Editing a minibinder against ATP synthase subunit delta

The target is ATP synthase subunit delta from Cyanobacteriota: MMQTTVRGEVVEPYAEALLSLAQTHNLIDQFQQDTQLMVELVASSGELQQFLANPLIKPEAKKNVLRQLTVDKVHGYFLNFLMLLVDRRRINFLSSICEHYRALVRKLRNVALAEVTSAVELNDDQRRAVVEKVKTMTGAADVELVTACDPELIGGVVIKVGSQIFDASLRGQLRRLSVTLAQAT

The starting design is a 66-residue minibinder: DSEEERLRKQIHNLSFQLFVLLSFYNDDPGEKSEEEKKEIIERMIYTFKELQYLLKRYIKEKKKKQ

Structure prediction before any mutation:
């Protein structure tokens, strides 16, 4: 589920600044890792999110927690960026800024983001088949898959790329089969 | 772990195989001979028949749990 938790006017400039810093220092891939770590940390801990969003907590306390969480795990320039977000009282947008940075990098590199909901976990062959379908649909150079299982699907997958939904579920494919067989070859 | 879960995995794999067959059949249609098209259609029909069998079994397993 995509969260629109952000006023684009606030998040976008900080994500663009982070990308600019990454480009200047050849740290695009490093910041990909660093931003992913921060998104995962915030997602796994509601206490962290509440702590960072609490205006009554002194900035230095927030900085100390962020330093402890990221020790030996992120680049120093990324840590400095986190400190800037605390000082500018924007640290509550951390996840949104990180996700937007990652979206900017995908755009720069012509990578499609495919959100795949499947009935059971995909095996390697199935993952490759989804990647190839998404490349055909989008013209993208590469594909990033985000997968989730939904037992409510009896079989197959549903693939979402941006605003496009490709229904490769069992029901969808049976309908496509019916149409294909009805057409003369 | 259950028969229901095993059937769901089998149904998923066949559903995905049908997706692959339909995609292959419909992509680049001018590059396939009539013999190749016929073979793909036969494989799709076979996959559909297996899905029908598994779906009937799946429905029976769901009814046992009610």
């Amino acid at each position: 589920m995509m969260q629109t938790t952000v006023r684009g006017e606030v998040v976008e400039p900080y994500a663009e600044a982070l990308l600019s810093l990454a480009q200047t220092h050849n740290l695009i891939d490093q910041f990909q890792q660093d931003t992913q770590l921060m998104v995962e940390l915030v997602a796994s801990s509601g206490e962290l999110q509440q702590f960072l969003a609490n205006p009554l907590i002194k900035p230095e306390a927030k900085k100390n927690v962020l330093r402890q969480l990221t020790v030996d795990k992120v680049h120093g320039y990324f840590l400095n960026f986190l400190m800037l977000l605390v000082d500018r009282r924007r640290i509550n947008f951390l996840s949104s800024i990180c996700e937007h940075y990652r979206a900017l990098v995908r755009k720069l590199r012509n990578v499609a983001l495919a959100e795949v909901t499947s009935a059971v976990e995909l095996n390697d062959d199935q993952r490759r088949a989804v990647v190839e379908k998404v490349k055909t649909m989008t013209g993208a150079a590469d594909v990033e898959l985000v997968t989730a299982c939904d037992p409510e699907l009896i079989g197959g997958v549903v693939i979402k790329v941006g605003s496009q939904i490709f229904d490769a579920s069992l029901r969808g494919q049976l309908r496509r089969l019916s149409v294909t067989l009805a057409q003369a070859t | 772990d259950s028969e229901e879960e095993r059937l769901r995995k089998q149904i998923h794999n066949l559903s995905f195989q049908l997706f692959v067959l339909l995609s292959f059949y419909n992509d680049d249609p001018g590059e396939k001979s009539e013999e190749e098209k016929k073979e793909i259609i036969e494989r799709m029909i076979y996959t559909f028949k297996e899905l029908q069998y598994l779906l009937k079994r799946y429905i029976k397993e769901k009814k046992k749990k009610q």

The site combines two helical stretches of the target, around Gln126 to Lys133 and Leu170 to Leu181, with nearby strands and loops, including Pro151 to Gly156. The binder's first helix runs across this surface, while its second lies against the target's Leu170, Leu174, Leu177 and Leu181. All structures and binding outcomes here are computational estimates, and none has been measured.

1. With S23N, the binder is expected to bind more tightly than the starting design. Ser23, on the binder's first helix, only grazes the target's Lys133 and Arg176. The longer asparagine rests against Lys133 and hydrogen-bonds to Arg176, so its extra polar reach probably helps. Other contacts shift too, including a new hydrogen bond from binder Asn26 to target Thr180. The edit is carried forward.

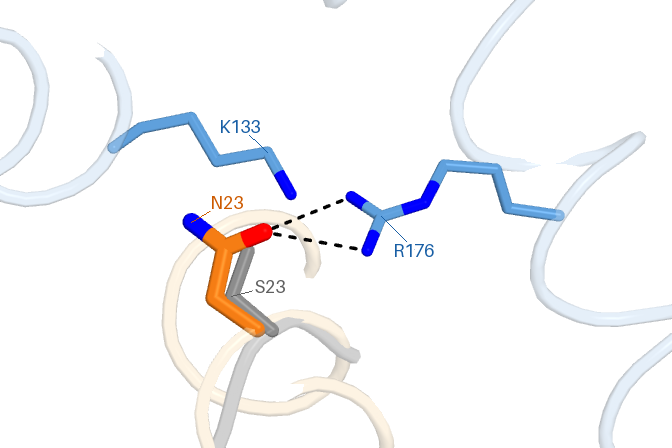
S23N beside target Lys133 and Arg176, with the old side chain in gray, the new one in orange and target residues in blue. Here and below, any dashes link polar atoms that lie close in one sampled model; some don't hold up in repeat predictions, and the text doesn't count them.

2. One would expect the K38R variant to bind about as tightly as the best design so far. This position on the binder's second helix makes no lasting contact with the target as either lysine or arginine, and its positive charge is preserved. Lysine stays.

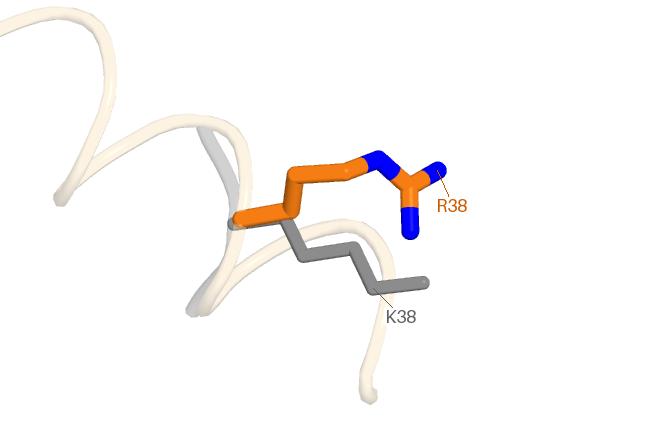
K38R, with no target residue near enough to draw.

3. Following D27H, predicted binding is reduced. Asp27, on the binder's first helix, forms a salt bridge with target Lys133 and touches target Thr136. Histidine, which is mostly uncharged, keeps neither contact. Losing the negative charge opposite the lysine is the likely cost, and the edit is dropped.

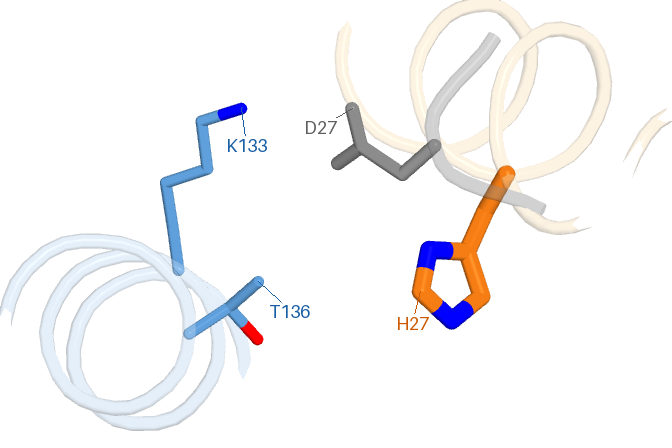
D27H with target Lys133 and Thr136.

4. The K63R variant is predicted to engage the target about as strongly as the best design so far. Near the end of the binder's second helix, neither basic side chain settles against the target, so the exchange has little to act on. It is not kept.

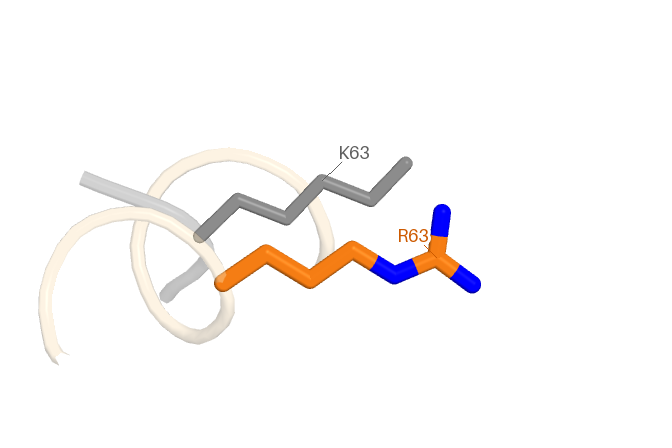
K63R, with no target residue within drawing distance.

5. The computed effect of R8Y is binding comparable to the best design so far. Arg8, early in the binder's first helix, hydrogen-bonds to the backbone of target Ala119, Pro151 and Leu153. Tyrosine keeps the bonds to Pro151 and Leu153 and lays its ring against both loops, but binder His12 loses its hold on target Gly156. Gains and losses may cancel, and arginine remains.

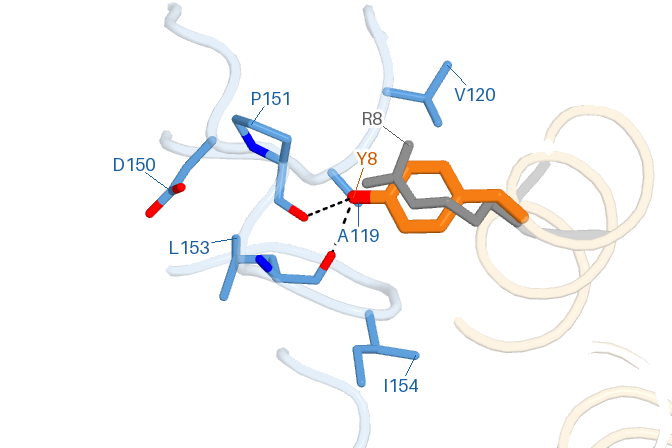
R8Y among target Ala119, Val120, Asp150, Pro151, Leu153 and Ile154.

6. I'd call L22S a loser for predicted binding, by a wide margin. Leu22, on the binder's first helix, nestles among Gln173, Arg176, Leu177 and Thr180 on a target helix. Small, polar serine only brushes Arg176, and binder Asn23 also loses its hydrogen bond to that residue. Leucine's nonpolar bulk seems both to cover this patch and to steady its neighbors, and it is retained.

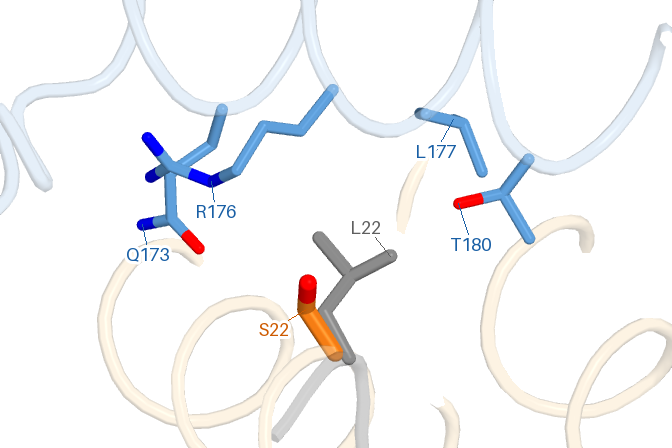
L22S facing target Gln173, Arg176, Leu177 and Thr180.

7. With Y25W+M44V, the binder is expected to bind far less tightly. Beforehand, Tyr25 on its first helix meets target Thr180, and Met44 on its second meets target Leu177. The variant cannot be placed reliably on the target, so its contacts are unknown. A bulkier ring or a shorter, branched side chain could each spoil the fit, and this round cannot separate them. Neither is kept.

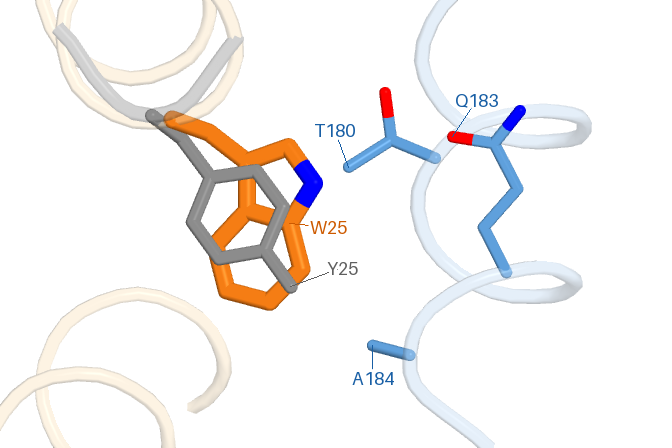
Y25W near target Thr180, Gln183 and Ala184.

8. One would expect L18F+L22Q to bind much more weakly than the best design so far. Both leucines sit on the binder's first helix and touch target Gln173 and Leu177. No trustworthy bound arrangement emerges after the edits. Crowding by phenylalanine or the polarity of glutamine could be responsible, though both explanations are conjecture. The leucines stay.

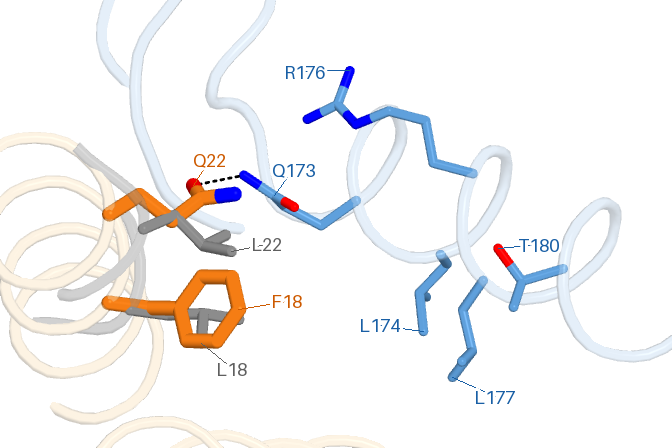
L18F+L22Q with target Gln173, Leu174, Arg176, Leu177 and Thr180.

9. Following N23E, modelled binding is essentially unaltered. Where binder Asn23 touches target Lys133 and hydrogen-bonds to target Arg176, glutamate forms salt bridges with both. The cost of stripping water from a charged group may offset this, as may the backbone hydrogen bonds that binder Arg8 loses. Asparagine remains.

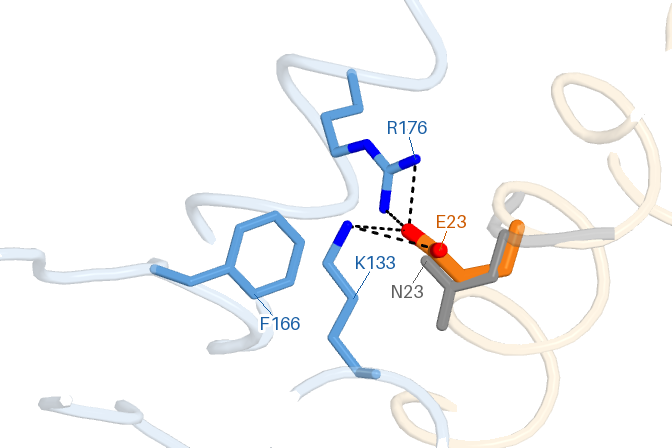
N23E beside target Lys133, Phe166 and Arg176.

10. The E5M+S15T variant is predicted to engage the target more strongly than the best design so far. Both edits lie on the binder's first helix, where position 5 has no lasting target contact before or after. Ser15 meets only target Leu170, whereas threonine, with its added methyl group, also reaches target Gly155, Gly156 and Gln173. That snugger fit is a plausible explanation, but neither edit is tested alone. Both are carried forward.

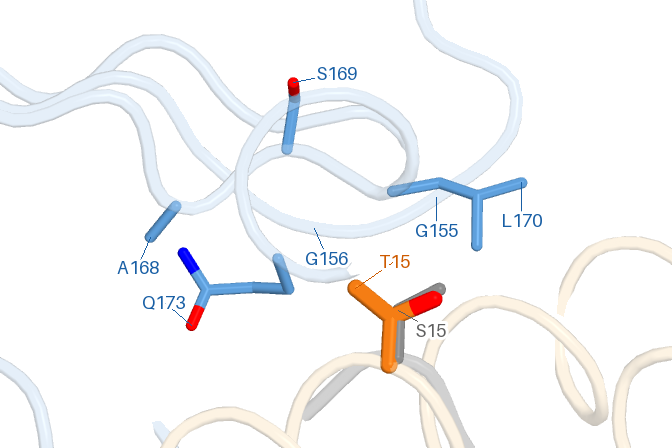
S15T among target Gly155, Gly156, Ala168, Ser169, Leu170 and Gln173.

11. The computed effect of L18H is a large drop in binding. Binder Leu18 lies against target Gln173 and Leu177. Histidine keeps both neighbors and even hydrogen-bonds to Gln173, while some contacts of binder Arg8 and Phe16 slip away. A polar ring probably suits the greasy surface of Leu177 poorly, at a cost that new hydrogen bonds do not repay. The edit is dropped.

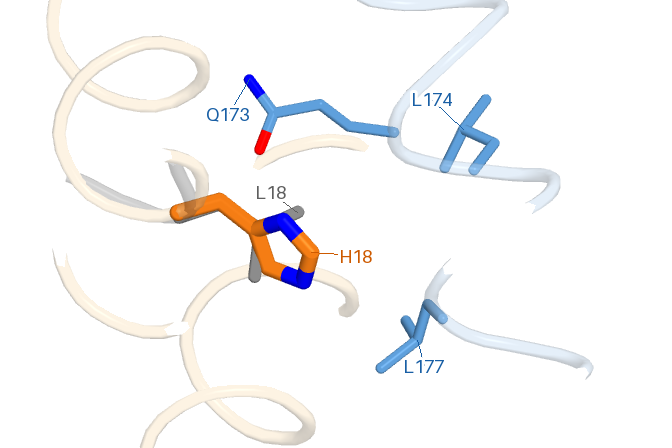
L18H with target Gln173, Leu174 and Leu177.

12. I'd call I11T+L22F a loser for predicted binding. On the binder's first helix, position 11 still touches target Ile154 and position 22 keeps its target partners, but Leu18 parts from target Leu177. Threonine offers less nonpolar surface than isoleucine, and phenylalanine's ring may displace its neighbor. Either could explain the result, and neither is kept.

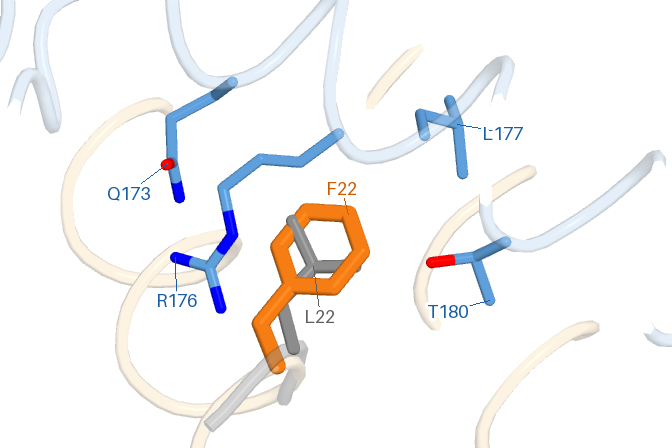
L22F facing target Gln173, Arg176, Leu177 and Thr180.

13. With L14A, the binder is expected to bind about as tightly as before. Although position 14 lies amid the interface residues of its first helix, neither leucine nor alanine holds a contact with the target, which probably explains why trimming costs little. Leucine stays.

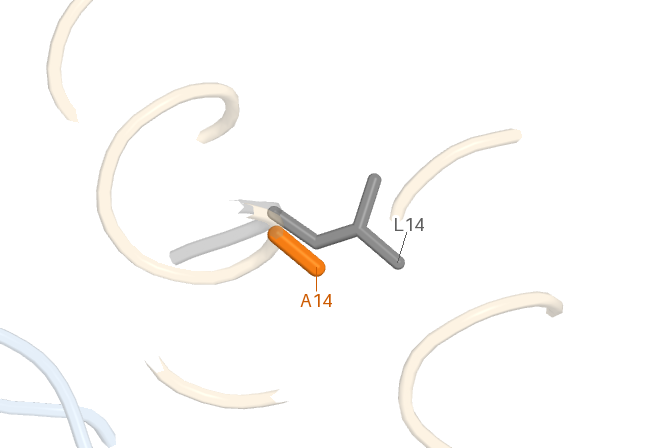
L14A, with no target residue close enough to show.

14. One would expect the F16M variant to bind more tightly than the best design so far. Phe16, on the binder's first helix, touches target Leu122, Gln126, Ala129, Val130, Gly156 and Val157. Methionine retains only Gln126, Gly156 and Val157, while binder Phe19 now reaches Val130. The contacts alone do not explain the gain, though a flexible chain may let the neighboring ring settle better. The edit is carried forward.

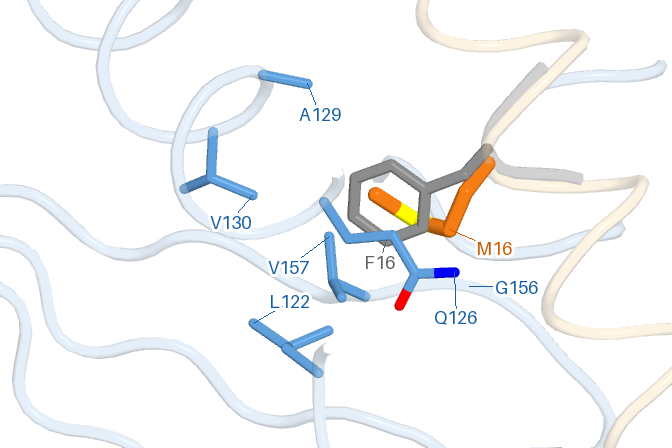
F16M among target Leu122, Gln126, Ala129, Val130, Gly156 and Val157.

15. Following Y58F, predicted binding is about the same. Tyr58, on the binder's second helix, leans on target Ile154, and without its hydroxyl the ring hardly reaches that residue. The contact appears to contribute little, and the edit is not adopted.

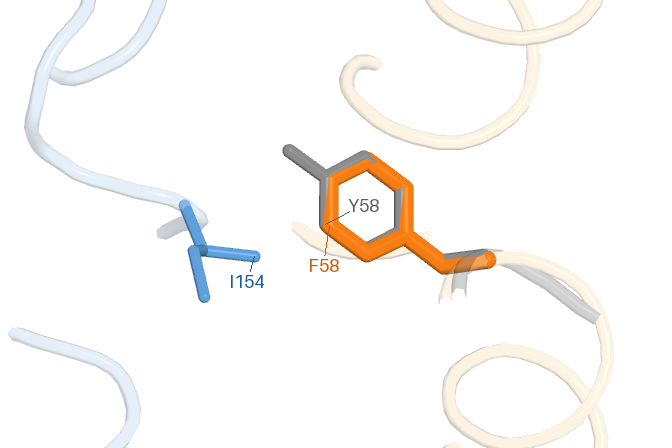
Y58F beside target Ile154.

16. The N26Q variant is predicted to engage the target about as strongly as the best design so far. Asn26, on the binder's first helix, hydrogen-bonds to target Thr180, and the longer glutamine adds a bond to target Arg176. Fixing a more flexible side chain in place may use up that benefit. Asparagine stays.

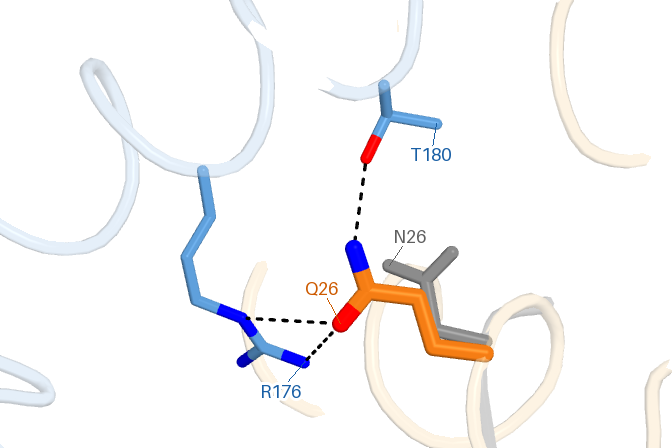
N26Q with target Arg176 and Thr180.

17. The computed effect of N13Y is binding on a par with the best design so far. Asn13, on the binder's first helix, hydrogen-bonds to target Gln126, which tyrosine merely skims. That bond seems dispensable, perhaps because binder His12 also bonds to Gln126. The edit is not kept.

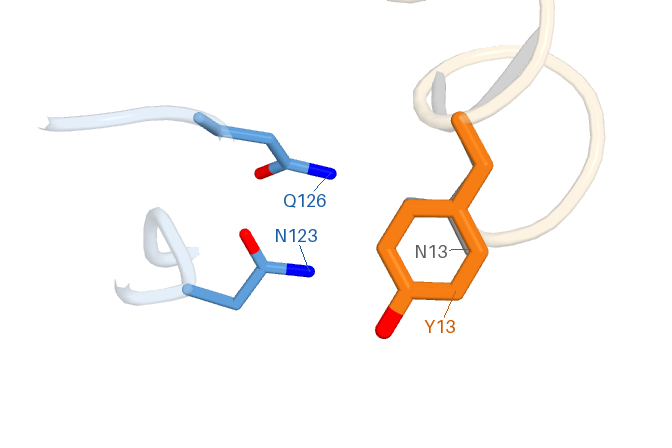
N13Y near target Asn123 and Gln126.

18. I'd call M16L+L22Y a heavy loser for predicted binding. At binder position 16, leucine keeps target Gln126 but loses Gly156 and Val157. At binder position 22, tyrosine keeps target Gln173 and Arg176 but loses Leu177 and Thr180. Distant contacts change as well, suggesting that the binder shifts to accommodate the new shapes. The blame cannot be divided, and both edits are dropped.

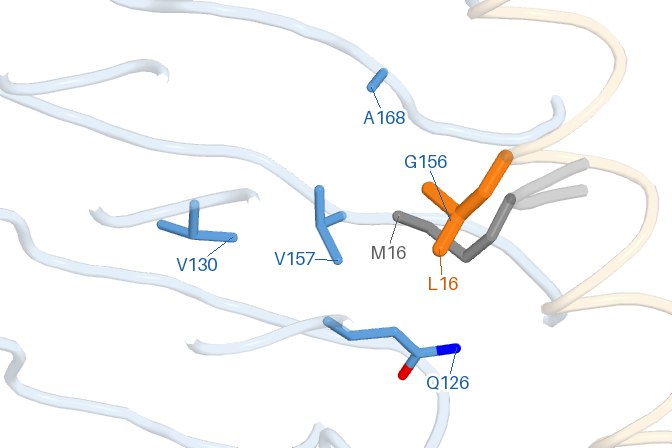
M16L among target Gln126, Val130, Gly156, Val157 and Ala168.

The best design overall comes from round 14, carries E5M+S15T+F16M+S23N, and is predicted to bind far better than the start, with a confidently modelled interface.

Its sequence is: DSEEMRLRKQIHNLTMQLFVLLNFYNDDPGEKSEEEKKEIIERMIYTFKELQYLLKRYIKEKKKKQ

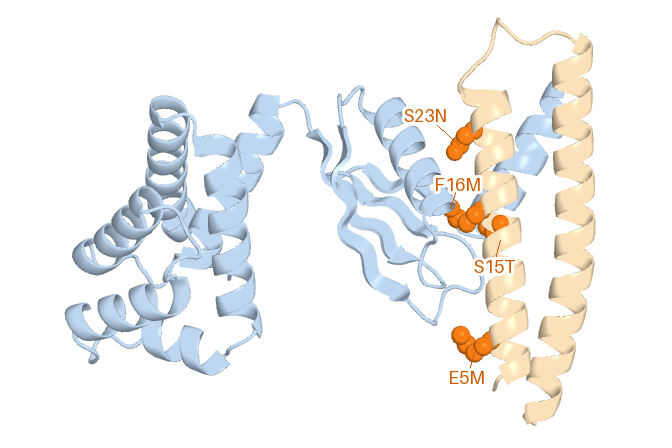
The whole final complex, with the target in pale blue, the binder in pale orange and side chains that differ from the start as orange spheres.

Against this target, the predictions favor a closely fitted nonpolar center. Binder Leu18 and Leu22 cover the target helix around Leu177, and a polar replacement at either alone is very costly. Aromatic replacements there also fare badly, though they appear only in paired edits, and Y25W+M44V is another combination to avoid. Binder Phe19 lies against target Val130 and Phe166, while binder Met44, Phe48, Leu51 and Leu55 cover the target's helical leucines. Near target Gly156, the predictions prefer flexible methionine to phenylalanine at binder position 16, and favor threonine at 15, at least alongside Met5.

Around that center, the predictions favor polar partners: an acidic side chain at binder position 27 for target Lys133, and asparagine or glutamate at 23 for target Arg176. Either arginine or tyrosine at binder position 8 can bond to the target's loop backbone. Conservative swaps away from the interface bring no predicted gain, and an extra hydrogen bond or salt bridge is no guarantee of one, least of all when it comes at the expense of a central leucine.